The target was a YafQ family addiction module toxin.

Target sequence: MLKPVNTKQFEKDFKLSVKRGKNTSKLKRVIVMLVNEEVLAPRYNDHKLSGIFKLRRECHIEPDWLLIYKIEEEVIIFERTGSHSDLFK

Starting nanobody, numbered sequentially along its chain: DVQLVESGGGLVQPGGSLRLSCAASGFTLSSYTMGWFRQAPGKEREFIGAITYLVDMIFYAISEKGRFTISRDNSKNTLYLQMNSLRPEDTAVYYCAKIEVNERRGYRPIIYWGQGTLVTVSS

Structure prediction before any mutation:
Amino acid sequence: MLKPVNTKQFEKDFKLSVKRGKNTSKLKRVIVMLVNEEVLAPRYNDHKLSGIFKLRRECHIEPDWLLIYKIEEEVIIFERTGSHSDLFK
Amino acid sequence: DVQLVESGGGLVQPGGSLRLSCAASGFTLSSYTMGWFRQAPGKEREFIGAITYLVDMIFYAISEKGRFTISRDNSKNTLYLQMNSLRPEDTAVYYCAKIEVNERRGYRPIIYWGQGTLVTVSS
């Protein structure tokens, strides 16, 4: 099992998701699976990122609701969440 | 000046219960991931579980249900570990931890430790 932590930017992203009425139970469910090192179902499209997000992974809570995270030293770091346009401009 | 002071350790018989406390100062405990760890003699420090900021979720590394319960009291800036059905194997120094990310150094994890409190489970 991994040790979960959030970045400051993830906290801002999460608050924005709440303000926009997103179903936070969906995000929490994915976080639980990742912290417990469960293999995500194919619909989550969990995969590695490149470029500026090298060494990070992305999964889809919904088709246009992303979660960007990094695993390092048995810690899982939640870095960003939100739409493609919010995260990649 | 982050400080974490654990208390509530002591000698207990097998099957007994203890509640550990971790008083935090220098920061608001509810704004960070807080964790419990333990270190038995001659062993590596072991992760017990954590309570997360914002999403307010609790995770346990120990897969056994219900023996250990993590909670916090935000009005007292205090983290708790309730331990039930204690066994000799639970004998260890128990540490509270603040877990965060150093965003200036490539988002590397940083763990701030308390001094520890000794729990001895002896028949």
């Amino acid at each position: 099992m991994l040790k979960p932590v959030n970045t400051k930017q993830f906290e801002k992203d999460f608050k924005l998701s709440v303000k926009r009425g997103k179903n936070t139970s969906k995000l929490k469910r994915v976080i639980v699976m990742l912290v417990n090192e469960e293999v995500l179902a194919p619909r989550y499209n969990d995969h590695k990122l490149s470029g500026i997000f090298k060494l990070r992974r992305e999964c889809h809570i919904e088709p246009d609701w992303l979660l960007i995270y990094k695993i390092e030293e048995e810690v899982i770091i939640f870095e960003r969440t939100g739409s493609h346009s919010d995260l990649f401009k | 000046d982050v400080q974490l002071v654990e208390s509530g350790g002591g000698l207990v018989q097998p099957g007994g219960s203890l509640r550990l406390s971790c008083a935090a100062s220098g920061f608001t405990l509810s704004s960070y991931t807080m964790g419990w760890f333990r270190q038995a003699p001659g062993k590596e420090r072991e992760f017990i579980g954590a309570i997360t900021y914002l999403v307010d979720m609790i995770f346990y590394a120990i897969s056994e249900k219900g023996r250990f319960t993590i909670s916090r009291d935000n009005s007292k800036n205090t983290l708790y570990l309730q331990m039930n059905s204690l066994r000799p194997e639970d004998t260890a120094v128990y540490y509270c931890a603040k877990i965060e990310v150093n965003e200036r150094r490539g988002y590397r994890p940083i763990i701030y430790w308390g001094q520890g409190t000794l729990v001895t489970v002896s028949s």

All structures were computed, and every effect described reflects a model's assessment of the predicted interface rather than a measurement.

The first design carried V55A in CDR2, and predicted binding was essentially unchanged. Valine had rested against target F14 and K28, with a backbone hydrogen bond to K28, whereas alanine made no consistent contact. The contacts did not explain why this loss was tolerated. The starting nanobody remained the running best.

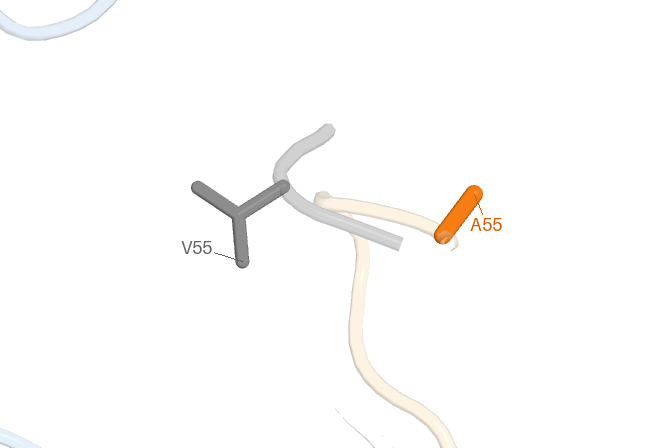
V55A, with the old binder overlaid on the new pose; close-ups show old side chains in gray, new ones in orange and target residues in blue, though none is near enough here. Dashes in these pictures mark polar contacts in a single prediction; a bond that most other predictions lack is treated as absent in the text.

T33A, in CDR1, was predicted to destabilize the complex greatly. Alanine still touched target V5 but lacked the hydroxyl for threonine's hydrogen bond to the backbone of target P4. Binder E103 also lost its hydrogen bond to the target K8 backbone, suggesting a disturbance beyond the edited site.

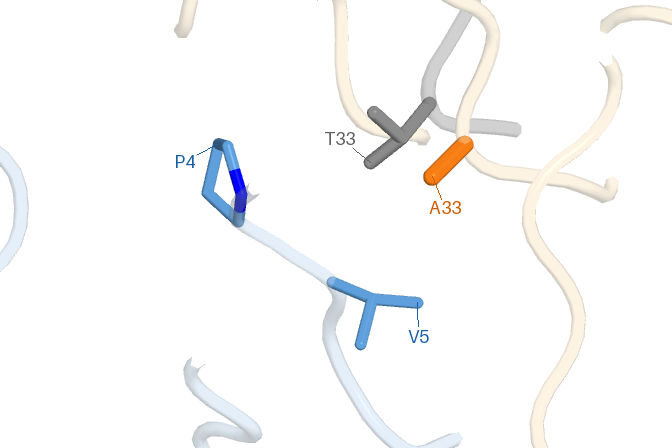
T33A beside target P4 and V5.

With E100Q in CDR3, predicted binding stayed about the same, and the edit was not kept. Both glutamate and glutamine only grazed target V5, so the negative charge appeared to matter little.

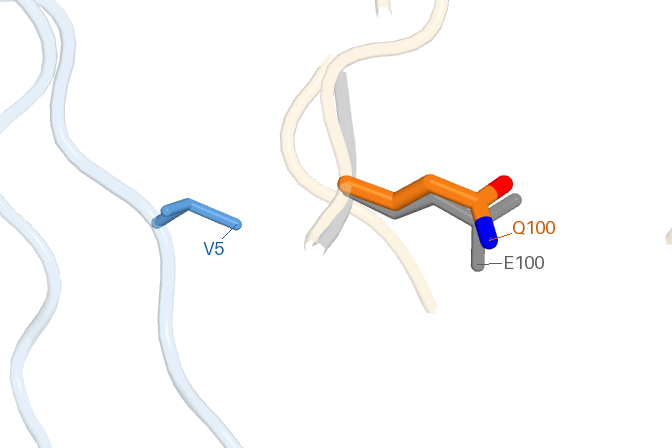
E100Q beside target V5.

The CDR3 edit Y107N gave stronger predicted binding, and this design became the running best. Asparagine preserved tyrosine's contact with target T7 and added a hydrogen bond to E79, on a target strand. Its short amide, able to donate to a carboxylate, probably suited this polar spot better than the ring.

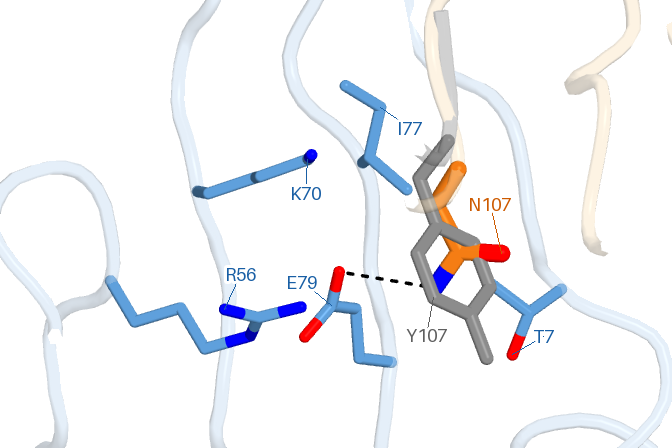
Y107N among target T7, R56, K70, I77 and E79.

E100D, made on that design, left predicted binding far weaker. Aspartate gave up the faint contact with target V5. Further along CDR3, binder R104 gained a salt bridge to target E72, but binder E103, G106 and N107 lost interactions with target K8, K70 and T7, respectively. Since glutamine had been tolerated, side-chain length may have helped maintain the loop's shape.

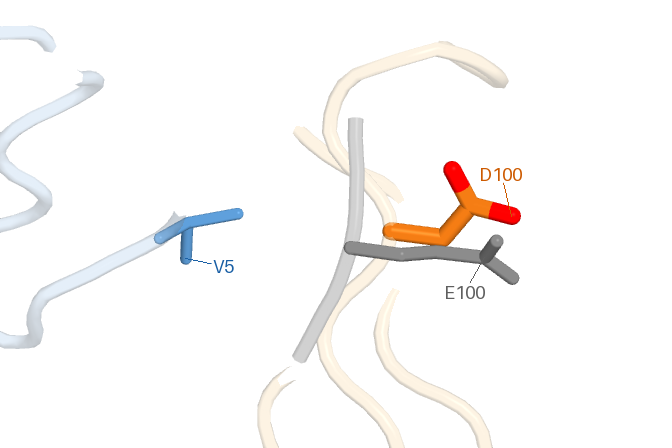
E100D beside target V5.

In CDR2, M57L was predicted to stabilize the complex and joined Y107N in the running best. Methionine had lain against K28 and V32 on a target helix, while leucine only brushed these residues and I31. Elsewhere, binder I99 gained contact with target K3. The lighter local contacts did not readily explain the improvement.

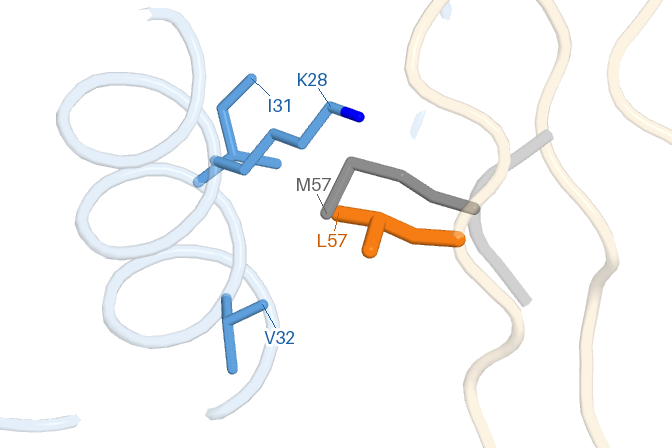
M57L facing target K28, I31 and V32.

Predicted binding was much weaker for T33L. Leucine pressed against target P4 but could not hydrogen-bond to its backbone, and binder T52 lost its own contact with that proline. Together with the alanine result, this suggested that nonpolar contact was no substitute for threonine's compact, polar side chain.

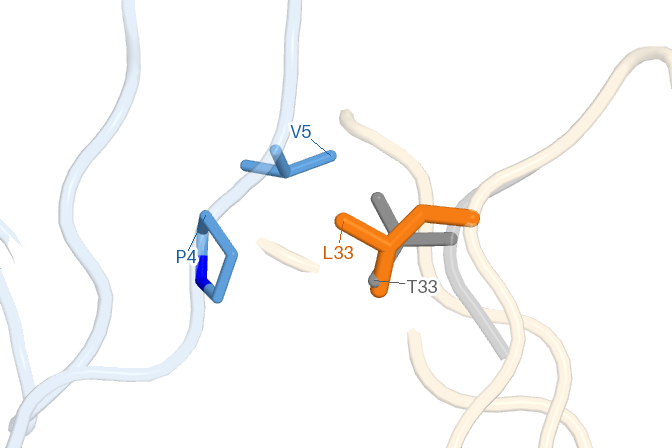
T33L beside target P4 and V5.

P109R, in CDR3, was predicted to destabilize the complex severely. Proline had nestled against target E72, E73 and V75. Arginine stayed against E73 and V75, forming a salt bridge to E73 and a backbone hydrogen bond to E72. These gains may have been outweighed by the loss of proline's backbone constraint, and distant contacts with target F10 and M1 also disappeared.

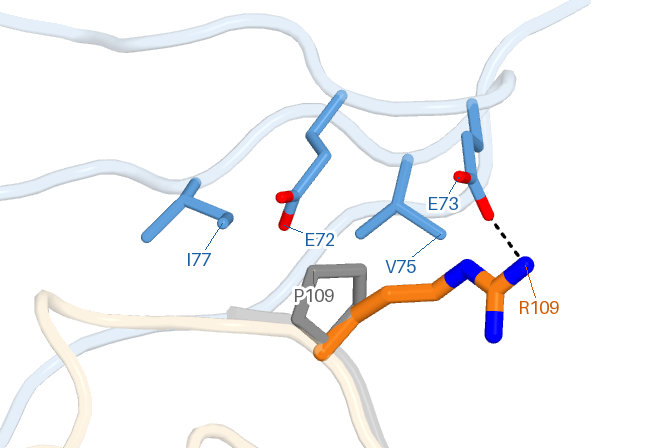
P109R near target E72, E73, V75 and I77.

The CDR3 edit G106Q made no appreciable difference to predicted binding and was not retained. The hydrogen bond to target K70 came from the binder's backbone, so glutamine could supply it as glycine had.

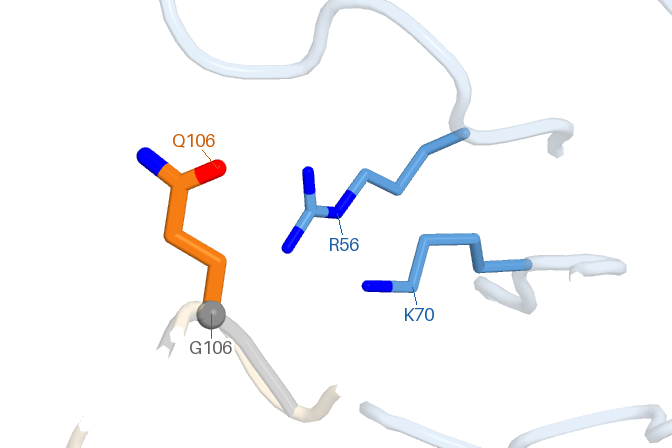
G106Q near target R56 and K70.

Shortening a CDR3 side chain through I99V weakened predicted binding. Isoleucine had reached target K3, whereas valine met target V5, and binder L54 lost contact with target F10. The smaller residue perhaps filled the space along this target strand less well.

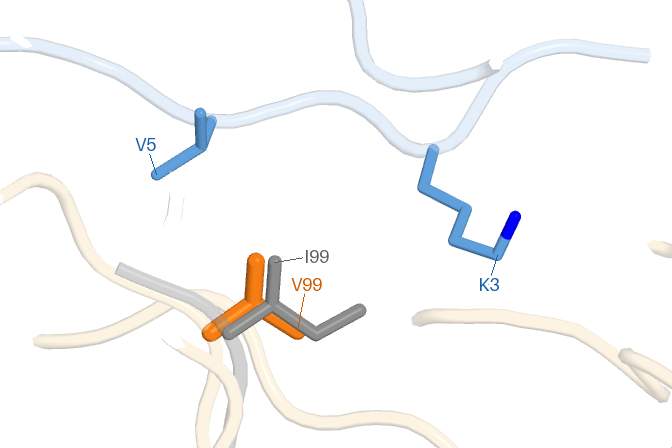
I99V alongside target K3 and V5.

The L57W design had weaker predicted binding than the running best. In place of leucine's light contacts, tryptophan spread across target F14, L27, K28 and I31. However, binder V55, A61 and I99 lost their contacts with target K28, M1 and K3, respectively, suggesting that the bulky ring was accommodated at the expense of the wider interface.

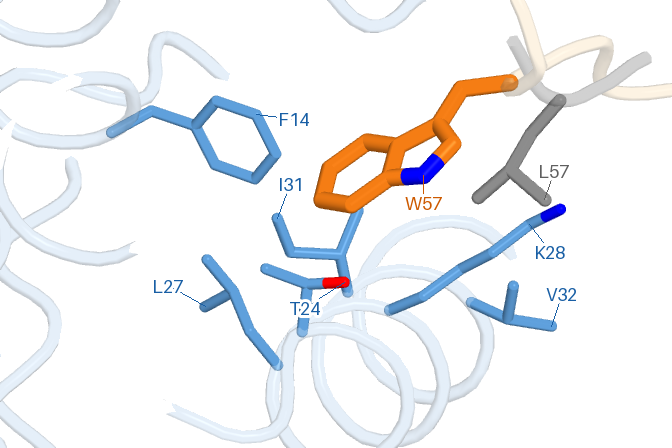
L57W among target F14, T24, L27, K28, I31 and V32.

P109L sharply weakened predicted binding. Leucine retained proline's contact with target V75 but not those with target E72 and E73. With both a charged and a hydrophobic replacement faring poorly, the shape and rigidity of the proline ring seemed the likely requirement.

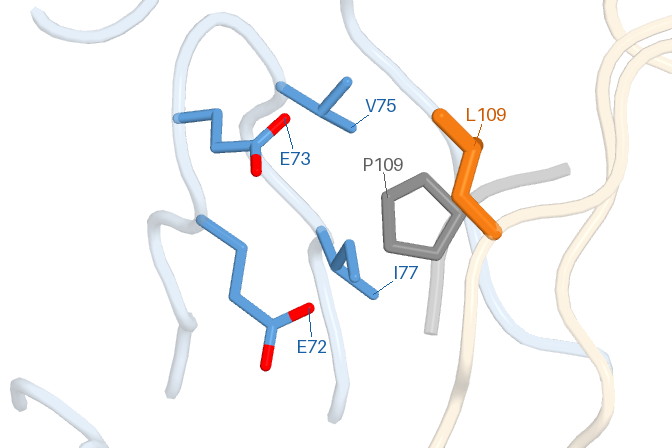
P109L near target E72, E73, V75 and I77.

L54P, in CDR2, strengthened predicted binding and was carried forward. Proline kept leucine's contacts with the target's helical E11 and F14 and exchanged target F10 for N6. Binder V55 took over the F10 contact, and both it and binder L57 settled against target I31. Proline may have held the loop in a shape that seated these hydrophobic neighbors better.

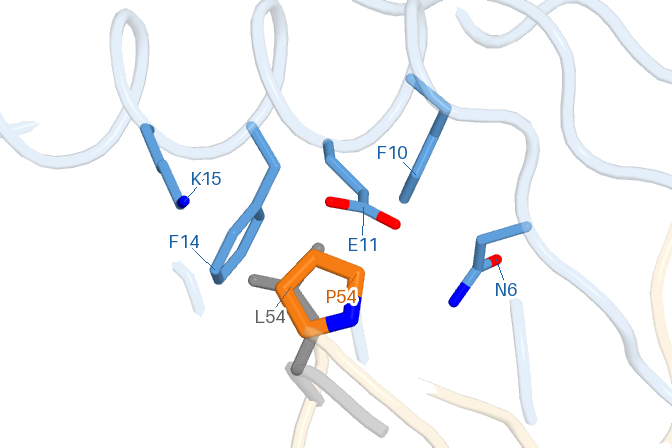
L54P among target N6, F10, E11, F14 and K15.

On this new running best, L57E was predicted to destabilize the complex. Leucine now lay against target K28, I31 and V32, but glutamate kept only K28, with no salt bridge evident. A carboxylate was probably a poor match for the nonpolar I31 and V32, despite the nearby lysine.

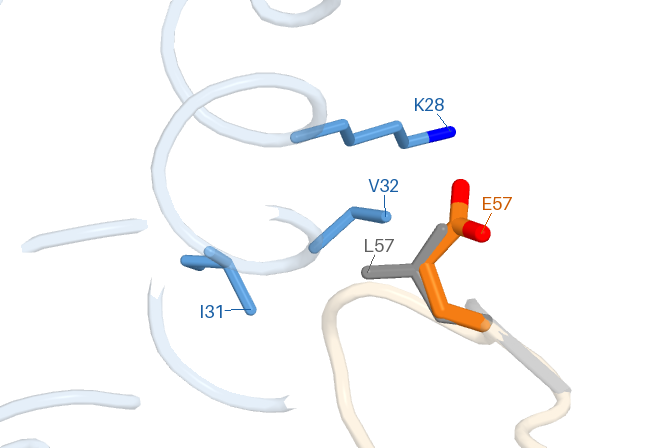
L57E facing target K28, I31 and V32.

Predicted binding was weaker with G106L. The backbone hydrogen bond to target K70 gave way to leucine contacts with target T7 and I77. The nanobody also shifted, separating its framework residues F37 and F47 from target K3, and F47 from target M1. Because glutamine had been tolerated, leucine's hydrophobicity or branching seemed a likelier cause than simply losing glycine.

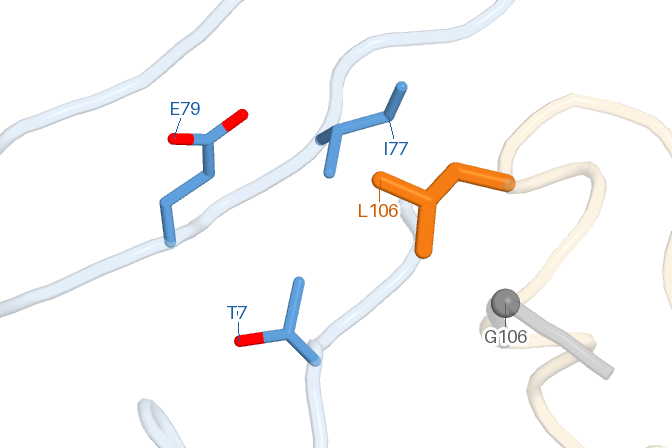
G106L near target T7, I77 and E79, with the old binder overlaid on the new pose.

S31T, in CDR1, left predicted binding roughly level and was not adopted. Serine had no persistent partner, and threonine merely skimmed target K8, consistent with a position at the rim of the interface.

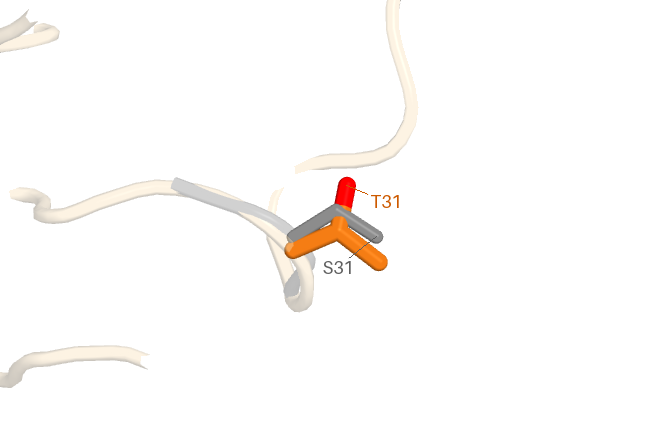
S31T, with no target residue close enough to draw.

The V55L design was comparable in predicted binding to the running best, which stayed in place. Leucine kept valine's contacts with target F10, F14 and K28 and reached L27 instead of I31, apparently an even trade of hydrophobic partners.

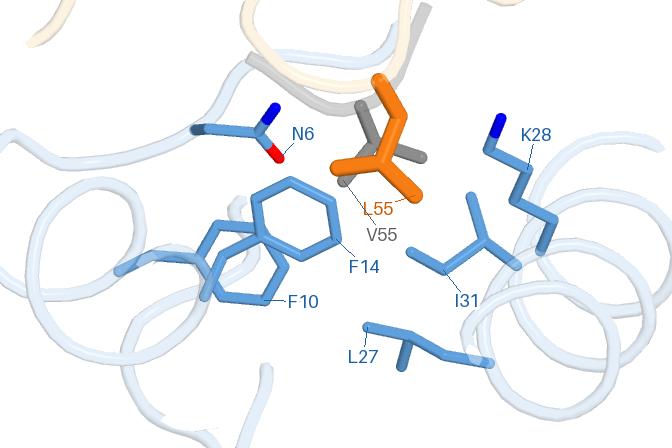
V55L among target N6, F10, F14, L27, K28 and I31.

T33M was predicted to destabilize the complex greatly. In the running best, threonine only lightly touched target P4, V5 and N6, so loss of its earlier hydrogen bond could not explain this result. Methionine leaned on P4, while binder P54 and P109 lost contact with target N6 and E72, respectively. Across the alanine, leucine and methionine designs, threonine's size and polarity appeared to fit this site best.

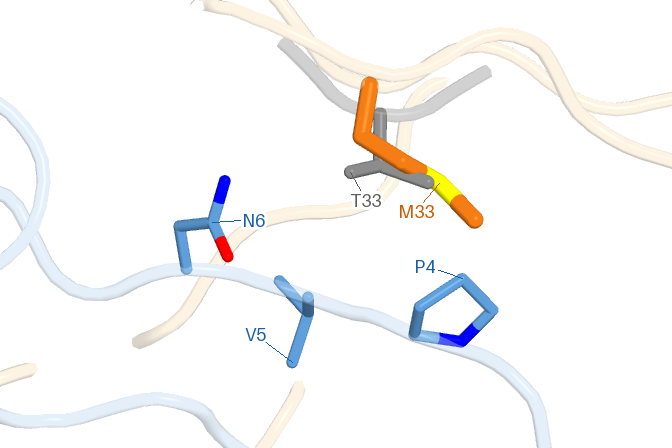
T33M beside target P4, V5 and N6.

The best design overall combined Y107N, M57L and L54P. Its interface was modelled with confidence, and its predicted binding was far stronger than that of the starting nanobody.

Final sequence: DVQLVESGGGLVQPGGSLRLSCAASGFTLSSYTMGWFRQAPGKEREFIGAITYPVDLIFYAISEKGRFTISRDNSKNTLYLQMNSLRPEDTAVYYCAKIEVNERRGNRPIIYWGQGTLVTVSS

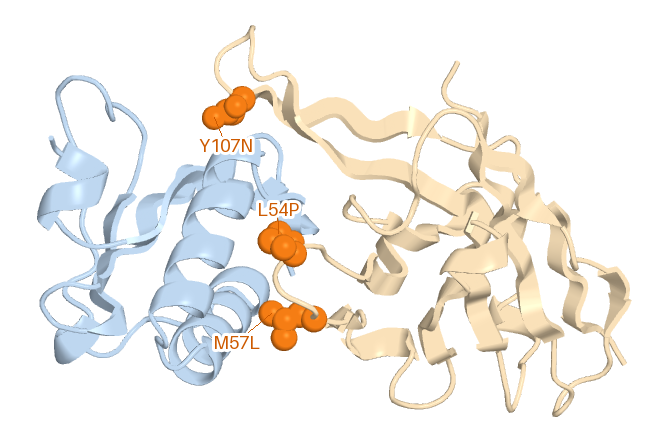
The final complex, with the target pale blue, the binder pale orange and side chains that differ from the start as orange spheres.

Taken together, the predictions favored a CDR2 that presented moderately sized nonpolar side chains to the target's helical face around F10, F14, K28, I31 and V32. This meant proline at binder position 54, valine or leucine at 55, and leucine rather than tryptophan or glutamate at 57. Along the target strand from K3 to N6, they favored threonine at binder position 33 and isoleucine over valine at 99. Binder F37, F47, Y53 and F59 supplied aromatic contacts around the target's N-terminal region, but were never varied.

In CDR3, the predictions also favored asparagine at 107 to hydrogen-bond with target E79, proline at 109 against target E72 and V75, and glycine or glutamine rather than leucine at 106, preserving the backbone bond to target K70. The changes most to be avoided, by prediction, were replacing binder T33 or P109 and shortening binder E100 to aspartate, even where new contacts or salt bridges appeared in return.